# Substitutions in a nanobody against a putative Se/S carrier protein

The target is a putative Se/S carrier protein-like domain-containing protein from Clostridiaceae.

Target sequence: MDIYYVITFQNTHGAISGESILKNNNIKVEIMPTPTVITKSCGISIKIETEFIEQVKSLVEKGELVIKNIYEKSGTGYKTYTI

Starting nanobody, numbered sequentially along the chain: QVQLVETGGGLVQAGGSLRLSCAASGRTEGFNQMAWFRQAPGTEREFVALISISGRTKYADSVKGRFVISRDNDKNMAYLQMNSLKSEDTAIYYCGAADGYVFSPSLVMKLIEYWGQGTQVTVSS

All structures and binding changes described here are computational predictions, not laboratory measurements.

## F103L

Q: The binder's Phe103, in CDR3, rests against the target's Val60, Glu61 and Ile83. What does F103L do to binding?

A: It is predicted to impair binding severely, and the candidate has no reliable bound pose. Leucine is also hydrophobic, but probably cannot cover this patch as the broad aromatic ring does. The starting design remains the current lead.

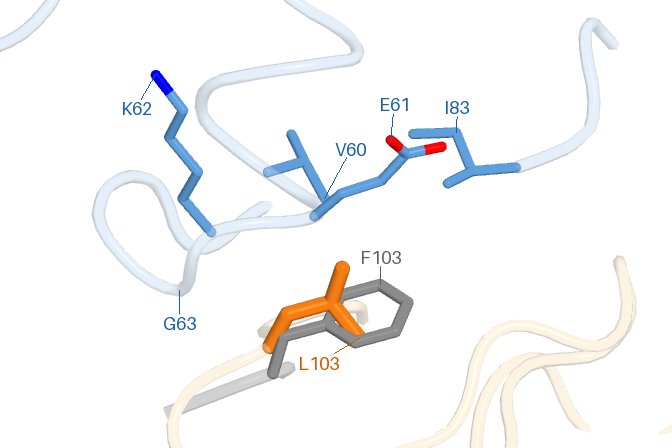
F103L, overlaid on the starting pose near target Val60, Glu61 and Ile83, with the old side chain gray, the new one orange and target residues blue. The close-ups each come from a single predicted structure, whose polar contacts are dashed; the description keeps to bonds found in a majority of the models.

## S54I

Q: Ser54 in CDR2 lies against the target's Ile83 and hydrogen-bonds to its backbone through both main chain and side chain. Does the S54I candidate bind more tightly than the current lead?

A: No, far less tightly, according to the prediction. It finds no dependable pose and is set aside. A branched side chain may crowd the close approach between the backbones.

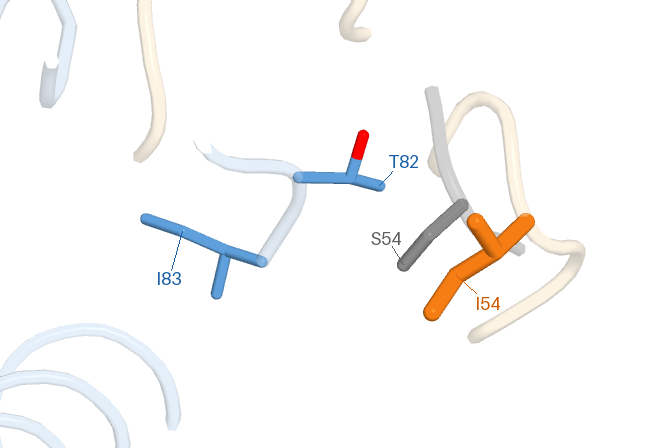
S54I beside target Thr82 and Ile83.

## S54G

Q: S54G removes that same serine's side chain, which touches target Ile83. True or false: this candidate binds less tightly than the current lead.

A: False; it is predicted to bind more tightly and becomes the current lead. Gly54 keeps only the main-chain hydrogen bond to Ile83. The serine's other contacts seem dispensable, and glycine's small size or flexibility may help the loop settle.

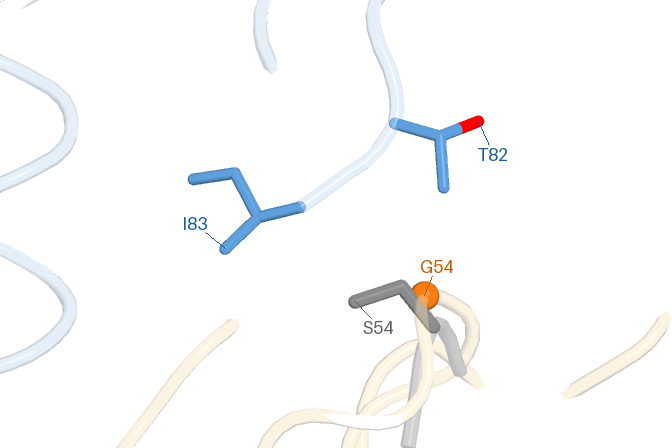
S54G beside target Thr82 and Ile83.

## G54W

Q: The binder's Gly54 meets target Ile83 backbone to backbone. Is binding lost with G54W?

A: Yes, predicted binding declines sharply, and no trustworthy pose emerges. Together with the isoleucine result, this suggests there is little room for a side chain here. Gly54 stays.

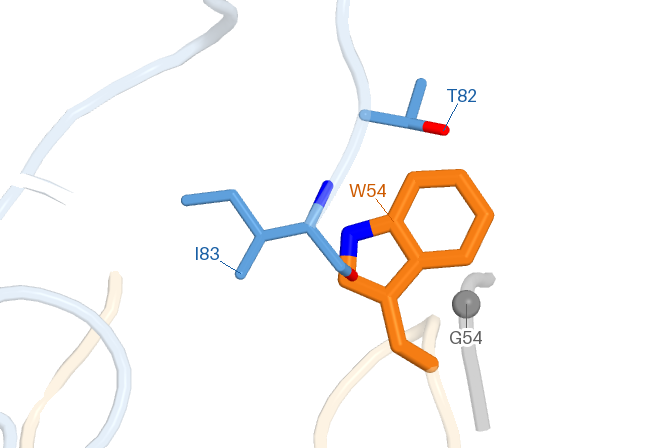
G54W beside target Thr82 and Ile83.

## S104V

Q: Ser104 in CDR3 sits against Gly63 in a target loop. Is S104V harmful or helpful?

A: Very harmful, the prediction suggests, so serine is retained. Val104 still touches Gly63, but the binder's Lys58 loses its hydrogen bond to the backbone of target Lys62. The branched valine may nudge the partners out of alignment, though this small change in contacts hardly explains so large a drop.

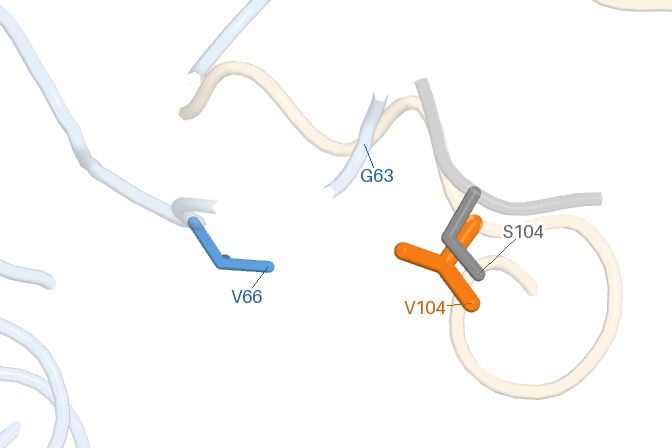
S104V near target Gly63 and Val66.

## Y101F

Q: Tyr101 in CDR3 nestles among the target's Val60, Ile67 and Ile83. Its main chain hydrogen-bonds to that of Ile67, and its hydroxyl to the backbone of Ile83. How does Y101F affect binding?

A: It greatly weakens predicted binding and is not kept. Phe101 preserves the backbone bond and touches Ile67, Asn69 and Ile83, but loses the Val60 contact and the hydrogen bond to Ile83. Since only the hydroxyl is removed, that group probably anchors the ring in place.

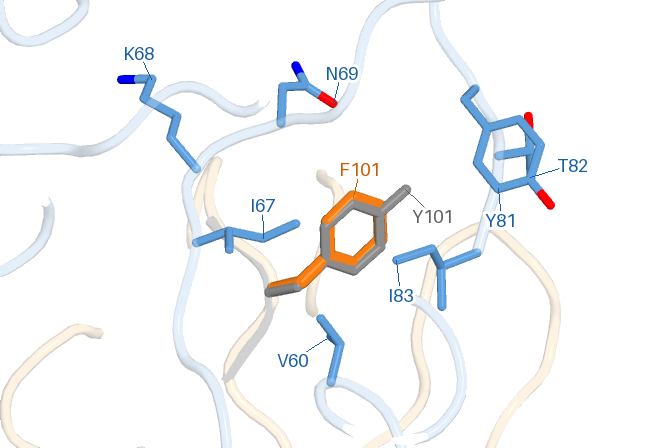
Y101F among target Val60, Ile67, Asn69 and Ile83.

## I53Y

Q: Ile53 in CDR2 only grazes target Thr82 and Ile83 in the current lead. Does I53Y give tighter binding?

A: No, binding is predicted to be about as tight as before, and the lead is unchanged. Tyr53 brushes the same residues just as lightly. This position probably sits at the rim, where a larger ring fits but adds little.

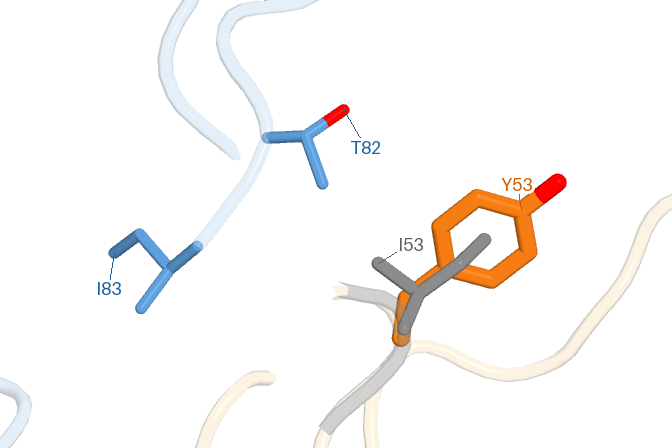
I53Y near target Thr82 and Ile83.

## K58T

Q: Lys58, in the binder's CDR2, hydrogen-bonds to the backbone of target Glu61 and Lys62. True or false: the K58T candidate binds less tightly than the current lead.

A: True, it is expected to bind much less tightly, so lysine stays. Thr58 makes no lasting contact with the target. Lysine's long, positively charged side chain suits the backbone carbonyls at the end of this helix, which threonine is probably too short to reach.

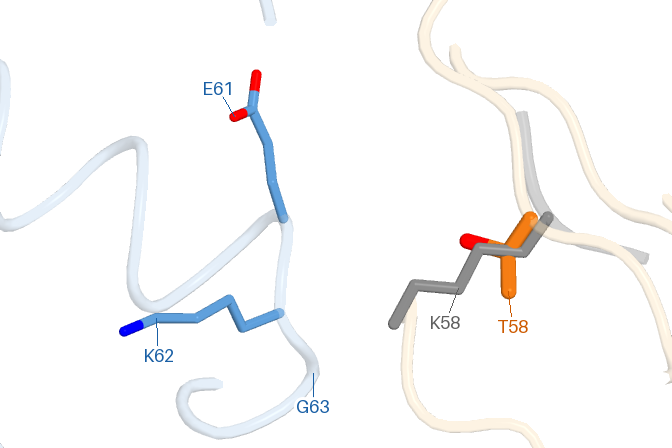
K58T near target Glu61, Lys62 and Gly63.

## Y101I

Q: The binder's Tyr101 contacts target Val60, Ile67 and Ile83, hydrogen-bonding to the latter two. Does binding suffer with Y101I?

A: Yes, predicted binding falls steeply, and the candidate is dropped. No convincing pose is found. Isoleucine lacks both the ring and the hydroxyl, so it probably cannot bridge these residues.

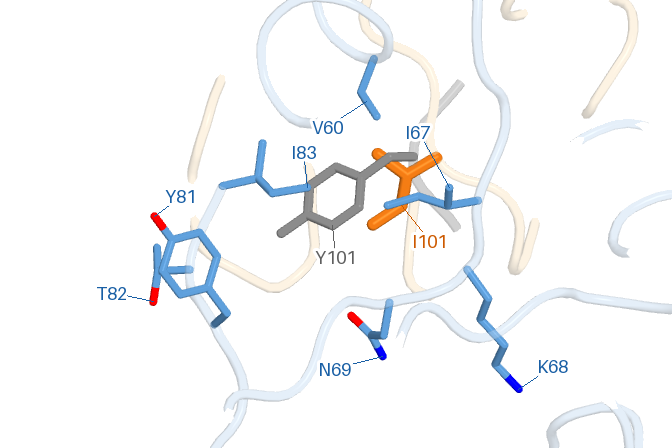
Y101I among target Val60, Ile67 and Ile83.

## G100L

Q: Gly100 in CDR3 makes only glancing contact with target Ile67 and Lys68. Does G100L help or harm?

A: It helps, by the prediction, and this candidate becomes the current lead, carrying Gly54 and Leu100. The leucine lies against target Gln10 and Lys68. Both are polar at the tip but have hydrocarbon stems, and covering those likely adds contact that glycine cannot supply.

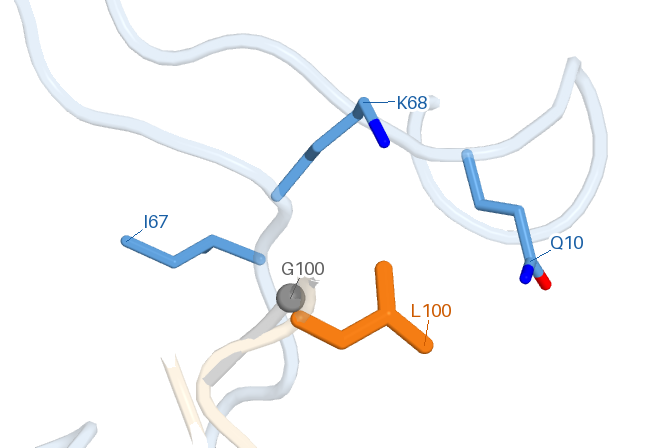
G100L near target Gln10, Ile67 and Lys68.

## Y101L

Q: Next to the new leucine, Tyr101 still touches target Val60, Ile67 and Ile83, with its hydrogen bonds intact. What does Y101L do to binding?

A: It impairs modelled binding badly, and tyrosine stays. Leu101 holds the backbone bond to Ile67 and contacts Ile67 and Ile83, but loses Val60 and the hydrogen bond to Ile83. Phenylalanine has the same losses, suggesting that hydrophobicity alone is not enough.

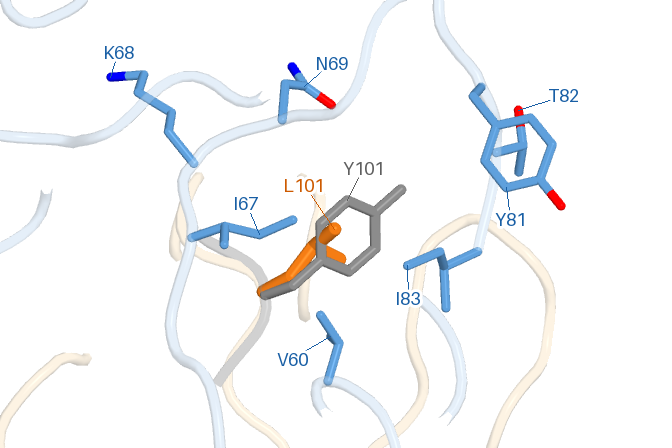
Y101L among target Val60, Ile67 and Ile83.

## Y101V

Q: Y101V puts a small, branched residue where the binder's tyrosine spans target Val60, Ile67 and Ile83. Does this candidate bind more tightly than the current lead?

A: No, its predicted binding is far weaker, and it is discarded. As with isoleucine, there is no reliable pose. Valine presumably leaves much of the site empty and has no hydroxyl to offer Ile83.

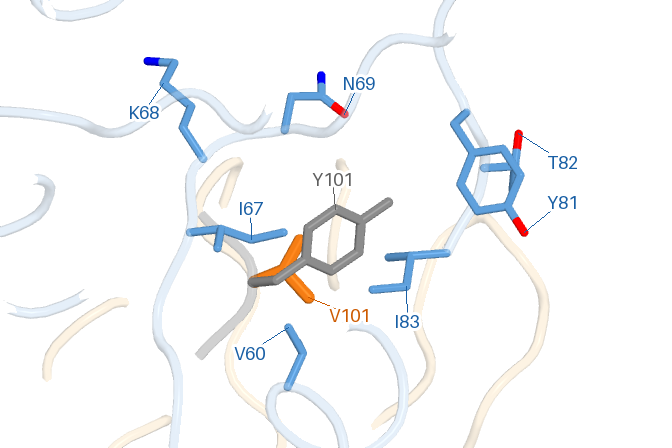
Y101V among target Val60, Ile67 and Ile83.

## Q33I

Q: Gln33 in CDR1 has no persistent contact with the target. True or false: Q33I makes binding less tight.

A: False; binding is predicted to be tighter, and Ile33 joins Gly54 and Leu100 in the current lead. It makes no lasting target contact either, so the contacts do not explain the gain. It might support the binder's own loops, but that is conjecture.

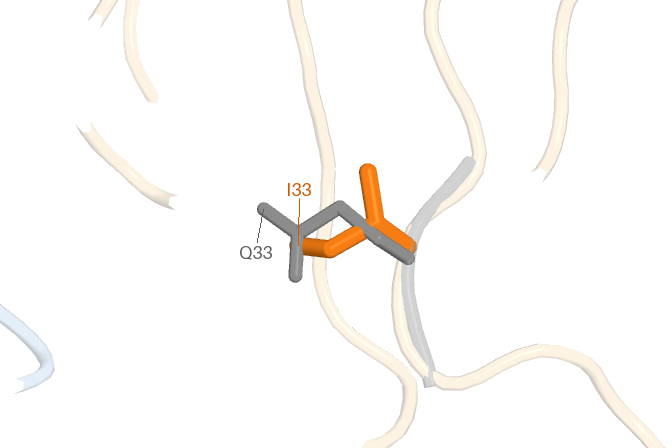
Q33I, with no target residue close enough to be drawn.

## Y101L alongside Ile33

Q: With Ile33 in the binder, Tyr101 keeps its contacts with target Val60, Ile67 and Ile83. Is binding lost with Y101L in this setting?

A: Yes, computed binding again declines sharply, and the lead stands. Leu101 once more bonds to the Ile67 backbone and touches Ile67 and Ile83, while missing Val60 and the hydrogen bond to Ile83. Ile33 does not appear to relax the need for tyrosine.

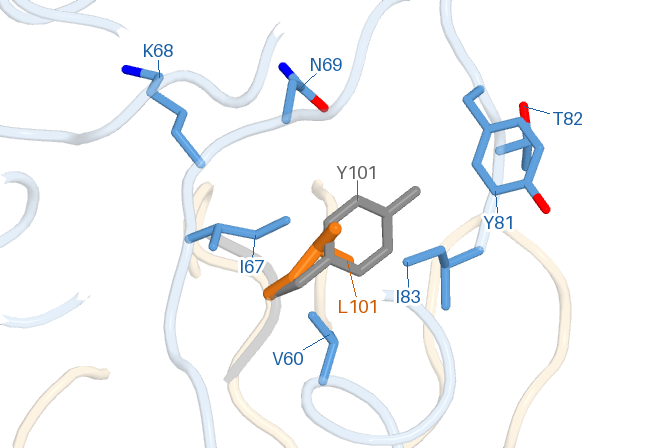
Y101L in the Ile33 binder, among target Val60, Ile67 and Ile83.

## L100F

Q: The binder's Leu100 rests on target Gln10 and Lys68. Is L100F harmful or helpful?

A: Harmful, going by the prediction, so leucine is kept. Phe100 touches Lys68 but trades Gln10 for Val66, and the backbone of the binder's Asp99 gains a hydrogen bond to Lys68. These new contacts apparently fail to compensate. Leucine may simply fit between Gln10 and Lys68 better than a rigid ring does.

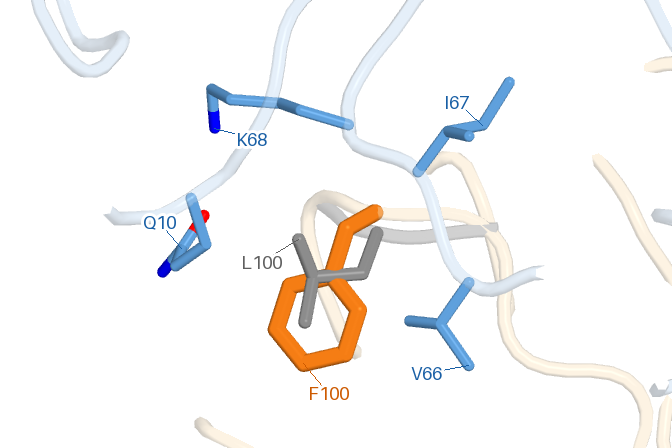
L100F near target Gln10, Val66 and Lys68.

## L107V

Q: Leu107 in CDR3 just skims target Val66. What effect does L107V have on binding?

A: It leaves predicted binding essentially unchanged and is not adopted. Val107 has no sustained target contact, which suggests that leucine's light touch contributes little.

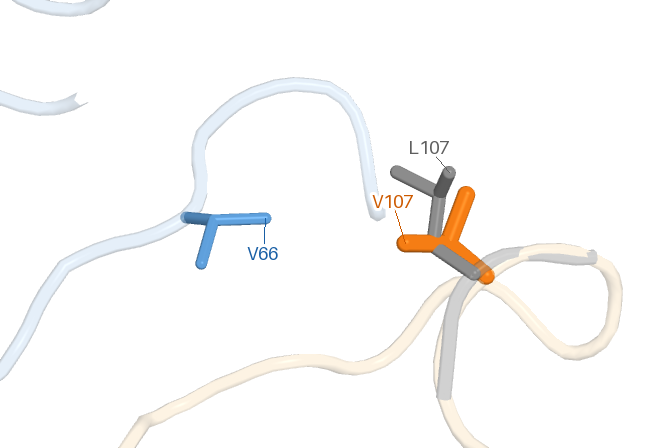
L107V near target Val66.

## The resulting design

The best design carries Q33I, S54G and G100L. It has a confidently modelled interface and is predicted to bind far better than the starting nanobody.

Its sequence: QVQLVETGGGLVQAGGSLRLSCAASGRTEGFNIMAWFRQAPGTEREFVALISIGGRTKYADSVKGRFVISRDNDKNMAYLQMNSLKSEDTAIYYCGAADLYVFSPSLVMKLIEYWGQGTQVTVSS

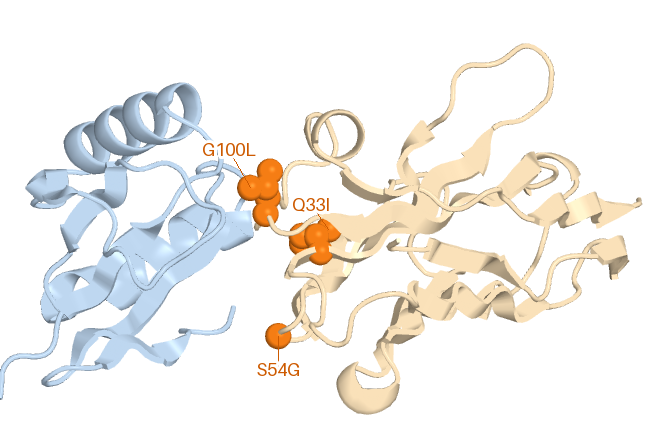
The whole complex, with the target pale blue, the binder pale orange and the side chains that differ from the start as orange spheres.

## What this target wants from a binder

The predictions favor an aromatic CDR3 core on the target's hydrophobic patch of Val60, Ile67 and Ile83. Binder position 101 calls for tyrosine, whose hydroxyl reaches the backbone of Ile83, and position 103 prefers phenylalanine to leucine. Beside them, a medium-sized hydrophobic leucine at 100 covers target Gln10 and Lys68.

Hydrogen bonds to the target's backbone surround this core. Glycine is favored at binder position 54, against Ile83, and a long, positive lysine at 58, reaching Glu61. Small serine suits position 104, against Gly63. Away from the contacts, isoleucine is favored over glutamine at 33 for unclear reasons, while 53 and 107 tolerate the substitutions tried.

Other contacts persist but are untested by substitution: binder Asn32 with target Lys68 and Asn69, Ser52 with Ile83, Val102 with Val66, Glu113 with Gln10, and Arg56 in a salt bridge with Glu61, close to the like charge of target Lys57.

The predictions argue against bulk at binder position 54, valine at 104, phenylalanine at 100, a short side chain at 58, and giving up the ring at 103 or the hydroxyl-bearing ring at 101.